User: A tryptophan sits on a strand at the binding site of my target, a secreted Pseudomonadota protein linked to the chromate response.

Target: MKRILTAVCAGIAITSSATAATAQDVFRHLKASEIKRTISGKVITDGPHWADKFASDGTVESIMQGQVQKGRWSVRGSNLCLAYPSAKAEECFEVWRYGQMIEYRRDGVLLAQGKLVIQ

Starting minibinder: MEELISKLEKIVEALKGEDGPLITFKMIRWGLERMIAAAEGDLREEAEKVYKDHEEHGNNPKELKKIKKKFIPVAEEFIRIAKEELAQ

Here is the predicted structure of the unmutated complex.
């Protein structure tokens, strides 16, 4: 049997009725200078599965289940851009923040969610 | 739930395009964790199978493409069921 649990009820039962009035995005869209200050010398990670380590010299190490790829990061406009030698194209996205939580987003699409930690 | 459905719909649509393996890995991981937290029964079991595959093989780009092909139908089924429950 396929069905959806009470996390739906907690969110939907209350939020659907009140969401028209109260649901809002708690994340703030970071500007270019804020992105640089926030991530330089830091790590963004989901904990056990992936991490992006941002060095102040513009290098980034992207770790996926222990596999490491090294590339470059830059901030262009209000986007964080990642380039690695193995990728066909540079990937750029918005950085959104709520406390120590970070989201990468593009055109309203959640690309990744992680926590900001110090190396 | 409406927020989760909306986010999953956008993730599924984005995954049908071409992002690199690092972004694809992250999107699928987030989607799986949220669906597993919300689903039960056979739907949860289907999501958990993809979750184990992603956990074990998701860092291999060829395997990640296969995992994406498994993820999309599971996410679409989750969305369908969630919308049906909201419409009741």
């Amino acid at each position: 049997m396929k069905r959806i649990l009470t996390a739906v009820c907690a969110g939907i039962a209350i939020t659907s009725s009140a969401t028209a009035a109260t649901a809002q995005d708690v994340f703030r869209h970071l500007k270019a200078s804020e992105i640089k200050r926030t991530i330089s010398g830091k790590v963004i990670t989901d904990g056990p599965h992936w991490a992006d380590k941002f060095a102040s010299d513009g290098t980034v190490e992207s770790i996926m289940q222990g596999q490491v790829q090294k590339g470059r990061w830059s901030v262009r406009g209000s986007n964080l851009c990642l380039a690695y030698p193995s990728a066909k194209a540079e990937e750029c996205f918005e950085v959104w923040r709520y406390g120590q939580m970070i989201e990468y987003r593009r055109d309203g699409v959640l690309l990744a969610q992680g926590k900001l930690v110090i190396q | 739930m409406e927020e989760l459905i909306s986010k999953l719909e956008k993730i599924v649509e984005a995954l049908k395009g071409e992002d690199g393996p690092l972004i694809t890995f992250k999107m699928i991981r987030w989607g799986l964790e949220r669906m597993i937290a919300a689903a039960e029964g056979d739907l949860r079991e289907e999501a958990e199978k993809v979750y184990k595959d992603h956990e074990e093989h998701g860092n291999n780009p060829k395997e990640l493409k296969k995992i994406k092909k498994k993820f999309i139908p599971v996410a679409e089924e989750f969305i369908r069921i969630a919308k049906e429950e909201l419409a009741q």

Reply: All structures and binding outcomes here come from computation rather than measurement.

User: The first round is I11Y, in the binder's first helix, where Ile11 grazes target Val109 and Leu110. What is it likely to do to binding?

Reply: Likely diminish it. Tyr11 rests against target Leu110, but contacts with target Ser62, Gln65 and Gln113 disappear, suggesting that the bulky ring shifts the binder.

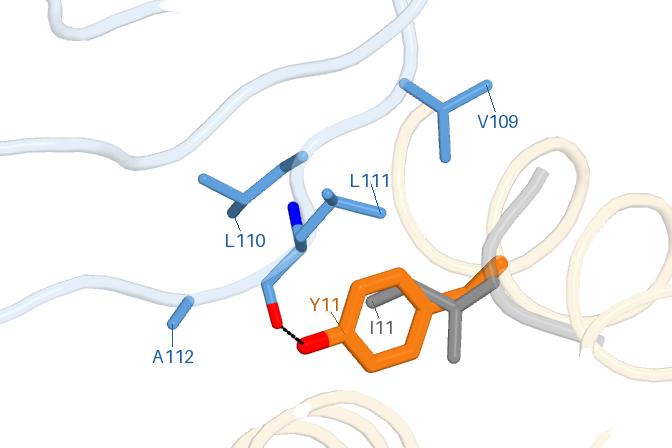
I11Y near target Val109 and Leu110, with the old side chain gray, the new one orange and target residues blue. The close-ups each come from a single predicted structure, whose polar contacts are dashed; the text follows the consensus of the predictions, so the two can differ.

User: In the second helix, binder Lys26 lies against target Trp50, Tyr104 and Ala112 and forms a salt bridge with Asp52. Tell me if K26W compromises binding.

Reply: Yes, predicted binding is severely compromised. The binder cannot be placed reliably, perhaps because the rigid indole is too large for this spot.

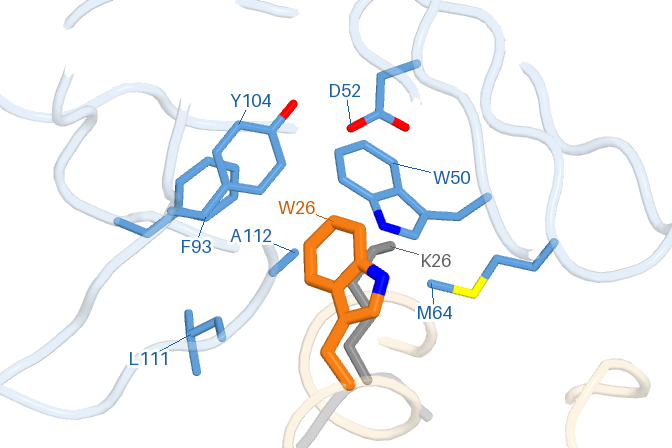
K26W with target Trp50, Asp52 and Tyr104.

User: If I introduce K26V at that same lysine, does binding go down?

Reply: Yes, it is predicted to drop. Valine keeps target Trp50 and Ala112 but loses Tyr104 and Asp52, and binder Met27 loses its backbone hydrogen bond to target Leu111. Valine may be too short.

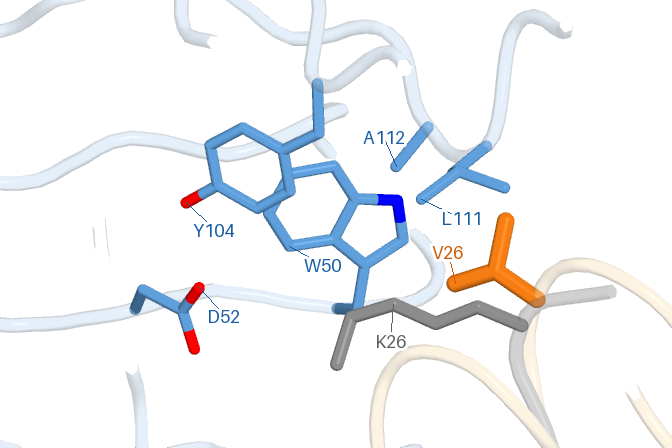
K26V with target Trp50, Asp52 and Ala112.

User: Nearby, binder Leu22 touches target Ser62, Met64 and Tyr84. Predict which way L22K shifts affinity.

Reply: Downward; affinity likely drops sharply. No dependable bound arrangement emerges, possibly because burying a charge beside methionine and tyrosine is costly.

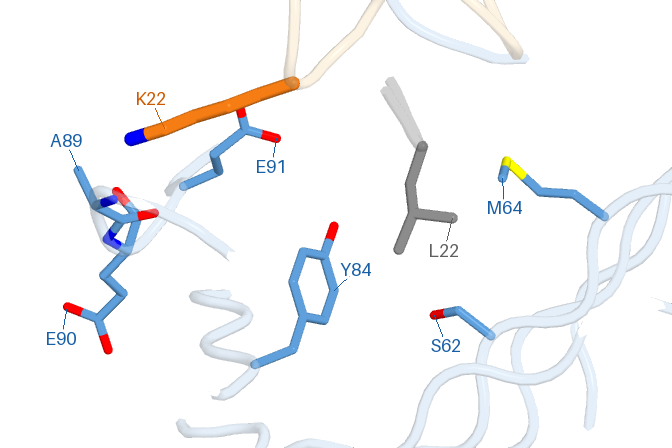
L22K laid onto the earlier design's pose, near target Ser62, Met64 and Tyr84.

User: Back at the salt-bridging binder Lys26, sort K26I as stronger, weaker or unchanged.

Reply: Predicted to be about unchanged, so the starting sequence remains the best design so far. Isoleucine keeps and loses the same contacts as valine. Its extra carbon may fill enough space to offset the missing salt bridge.

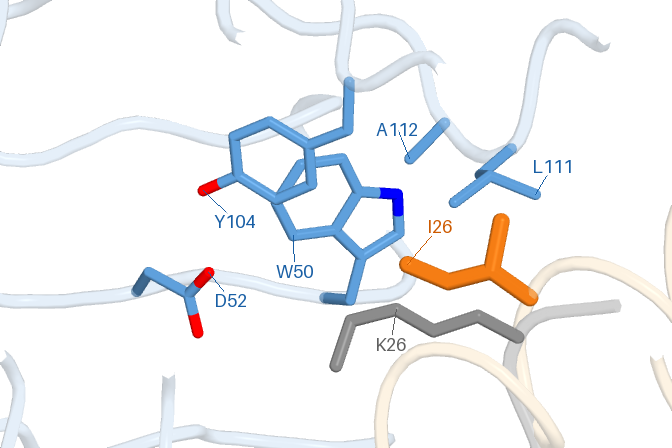
K26I with target Trp50, Asp52 and Ala112.

User: Does L22M, replacing the leucine against target Ser62, Met64 and Tyr84, make the binder stick better?

Reply: Yes, predicted binding improves greatly, and L22M is carried forward. Methionine keeps those partners and adds target Gln69, plausibly because it is longer and more flexible while still nonpolar.

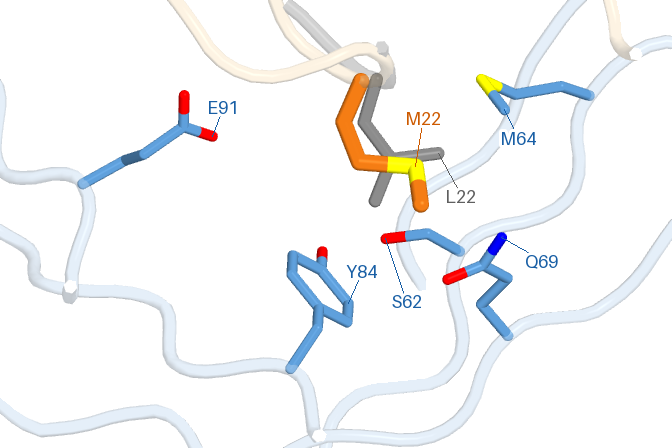
L22M with target Ser62, Met64, Gln69 and Tyr84.

User: What is K10W/N59H likely to do? Binder Lys10 touches target Val109. Binder Asn59, in a loop, hydrogen-bonds to the backbone of target Met64 and Gln65 and touches Gln67.

Reply: Likely diminish binding greatly. Binder Trp10 still meets target Val109, while His59 retains only target Gln67. The lost hydrogen bonds may matter, though either replacement could be responsible.

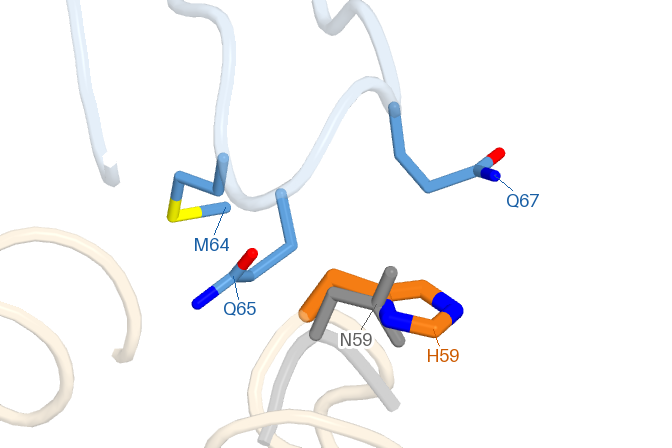
N59H with target Met64, Gln65 and Gln67.

User: Tell me if K7G/M22Y compromises binding. Binder Lys7 brushes target Leu110, and binder Met22 meets target Ser62, Met64, Gln69 and Tyr84.

Reply: Yes, modelled binding suffers badly. Gly7 has no lasting contact. Tyr22 leaves target Met64 and Gln69, reaches Phe93 and Tyr104, and hydrogen-bonds to Asp52. The ring may crowd the site, or glycine may loosen the first helix.

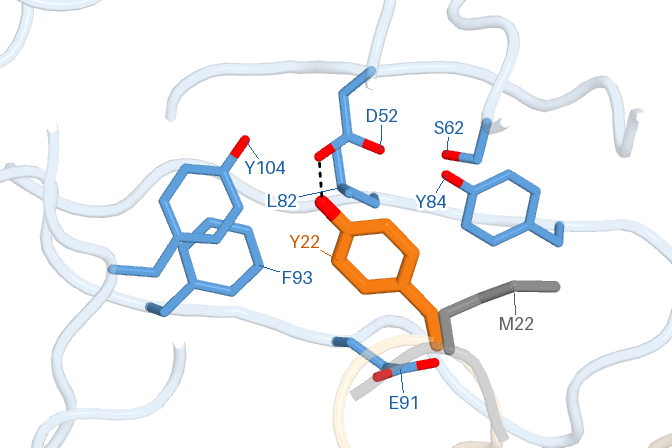
M22Y with target Asp52, Tyr84, Phe93 and Tyr104.

User: In the third helix, binder Tyr51 only skims target His49. With Y51L, does binding go down?

Reply: No, it is expected to hold steady, and tyrosine stays. Leucine makes no consistent contact, but there is probably little to lose.

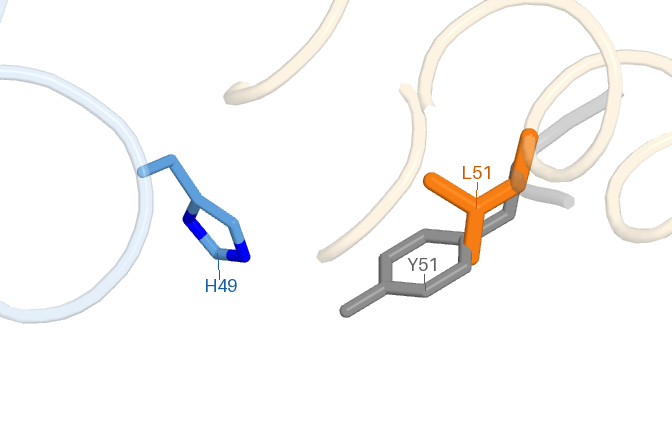
Y51L with target His49.

User: Binder Arg29, in the second helix, leans on target His49 and hydrogen-bonds to it. Which way does R29M shift affinity?

Reply: Upward; affinity likely rises, making L22M/R29M the best design so far. Methionine still touches target His49, and binder Tyr51 now rests on that ring and hydrogen-bonds to it. The smaller, neutral side chain may let the tyrosine approach.

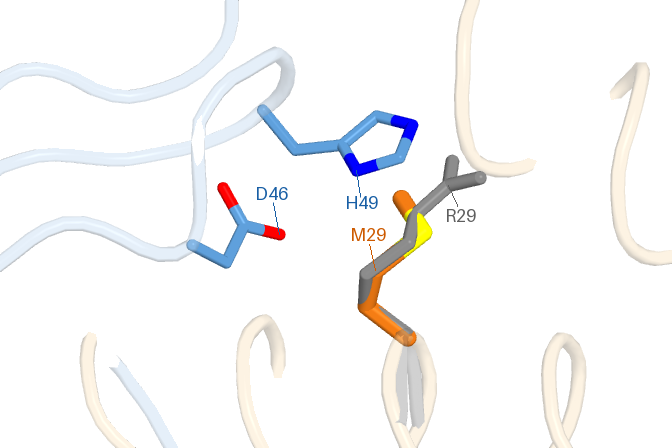
R29M with target Asp46 and His49.

User: Further along that helix, binder Arg34 has no regular target partner. Is R34K stronger, weaker or unchanged?

Reply: Essentially unchanged in the prediction, so arginine stays. Lysine finds no partner either and preserves the charge, which probably explains it.

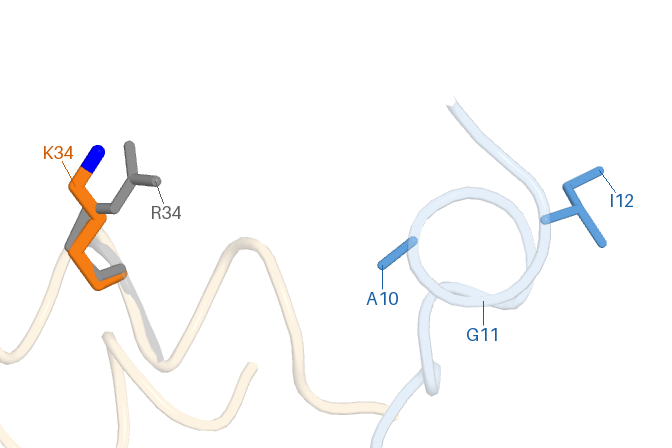
R34K with target Ala10, Gly11 and Ile12.

User: Does D19M/A47L make the binder stick better? Binder Asp19, in a loop, forms a salt bridge with target Arg106, while binder Ala47, in the third helix, has no stable target contact.

Reply: Yes, computed binding improves, and both replacements are kept. Met19 lightly touches target Glu91, Arg106 and Leu111, while Leu47 stays off the target. Removing a negative charge near target Glu91 may help, or leucine may steady the binder's fold; this round cannot separate them.

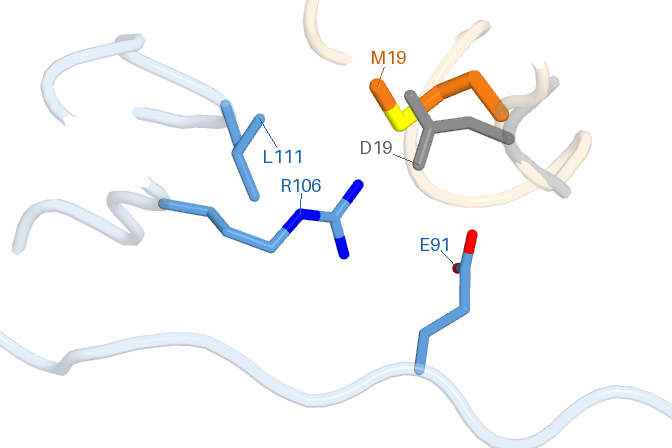
D19M with target Glu91, Arg106 and Leu111.

User: Binder Leu86, in the fourth helix, makes no sustained target contact. What is L86A likely to do?

Reply: Likely nothing, and it is not adopted. Alanine makes none either, so the position appears peripheral.

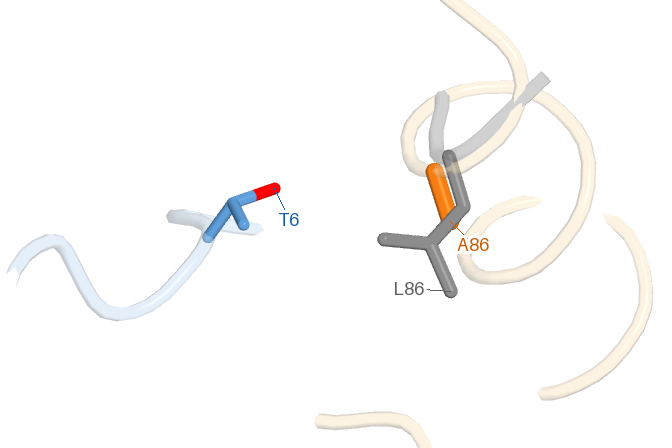
L86A with target Thr6.

User: Tell me if K7N/M22L compromises binding. Binder Lys7 brushes target Leu110, and binder Met22 now meets target Met64, Gln69 and Tyr84.

Reply: No, predicted binding is about intact, and the best design so far stands. Asn7 still brushes target Leu110, and Leu22 loses target Gln69. The contacts do not explain why undoing L22M costs so little. Asn7 may compensate, or methionine may matter less after the intervening replacements.

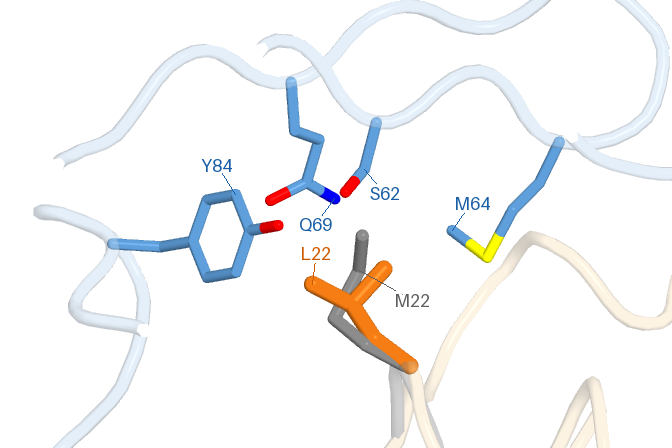
M22L with target Met64, Gln69 and Tyr84.

User: Next door, binder Ile23 sits against target Glu91, Phe93 and Leu111. If I introduce I23V, does binding go down?

Reply: No, it likely holds steady, and isoleucine stays. Valine loses target Glu91 but keeps Phe93 and Leu111, suggesting that the hydrophobic partners matter more.

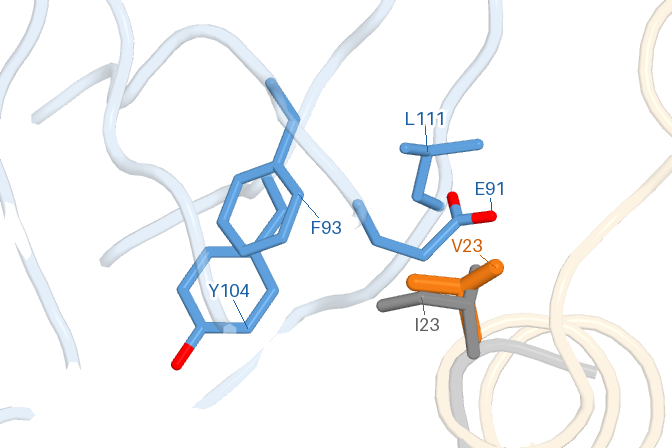
I23V with target Glu91, Phe93 and Leu111.

User: Predict how R34I/N59M shifts affinity. Binder Arg34 now hydrogen-bonds to target Gln113. Binder Asn59 touches target Met64 and Gln67 and hydrogen-bonds to the Met64 backbone.

Reply: Downward; affinity likely falls steeply. Ile34 leaves the target, and Met59 touches target Gln65 and Gln67 without the backbone bond. Neither nonpolar side chain can donate a hydrogen bond, so either loss could contribute.

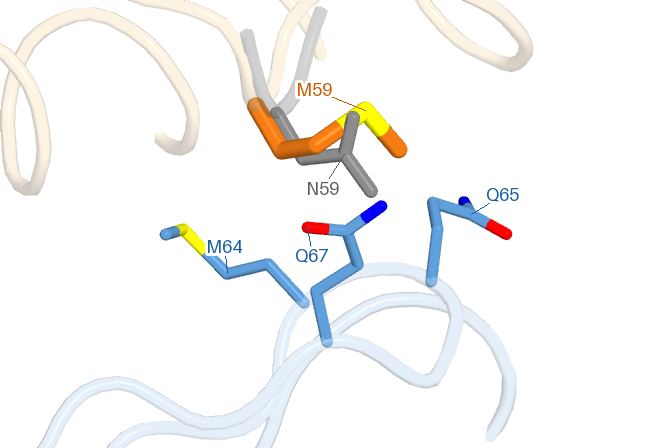
N59M with target Met64, Gln65 and Gln67.

User: Which design is best overall?

Reply: D19M/L22M/R29M/A47L, which has a confidently modelled interface and is predicted to bind far better than the start.

Its sequence: MEELISKLEKIVEALKGEMGPMITFKMIMWGLERMIAAAEGDLREELEKVYKDHEEHGNNPKELKKIKKKFIPVAEEFIRIAKEELAQ

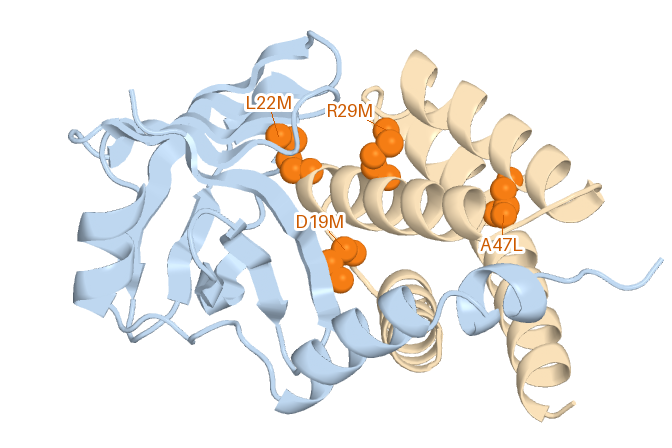
The whole final complex, with the target pale blue, the binder pale orange and side chains that differ from the start as orange spheres.

User: What does this target want from a binder?

Reply: The predictions favor a largely hydrophobic helix laid across the target's strands. Binder position 22 suits a nonpolar, nonaromatic side chain against target Met64 and Tyr84, with methionine preferred at least in the starting background. Position 23 takes isoleucine or valine against target Phe93 and Leu111. Position 26 suits lysine, which reaches target Trp50 and Asp52, although isoleucine does about as well. Methionine is favored over arginine at position 29, beside target His49. Binder Phe25 and Trp30 also line the interface, but no round varies them.

Around that core, the predictions favor keeping the hydrogen bonds of binder Asn59 and perhaps Arg34, and adopting Met19 with Leu47, though this evidence comes from paired replacements. They argue against tyrosine at binder position 11, lysine at 22, and tryptophan or valine at 26. The pairs K10W/N59H, K7G/M22Y and R34I/N59M are also disfavored.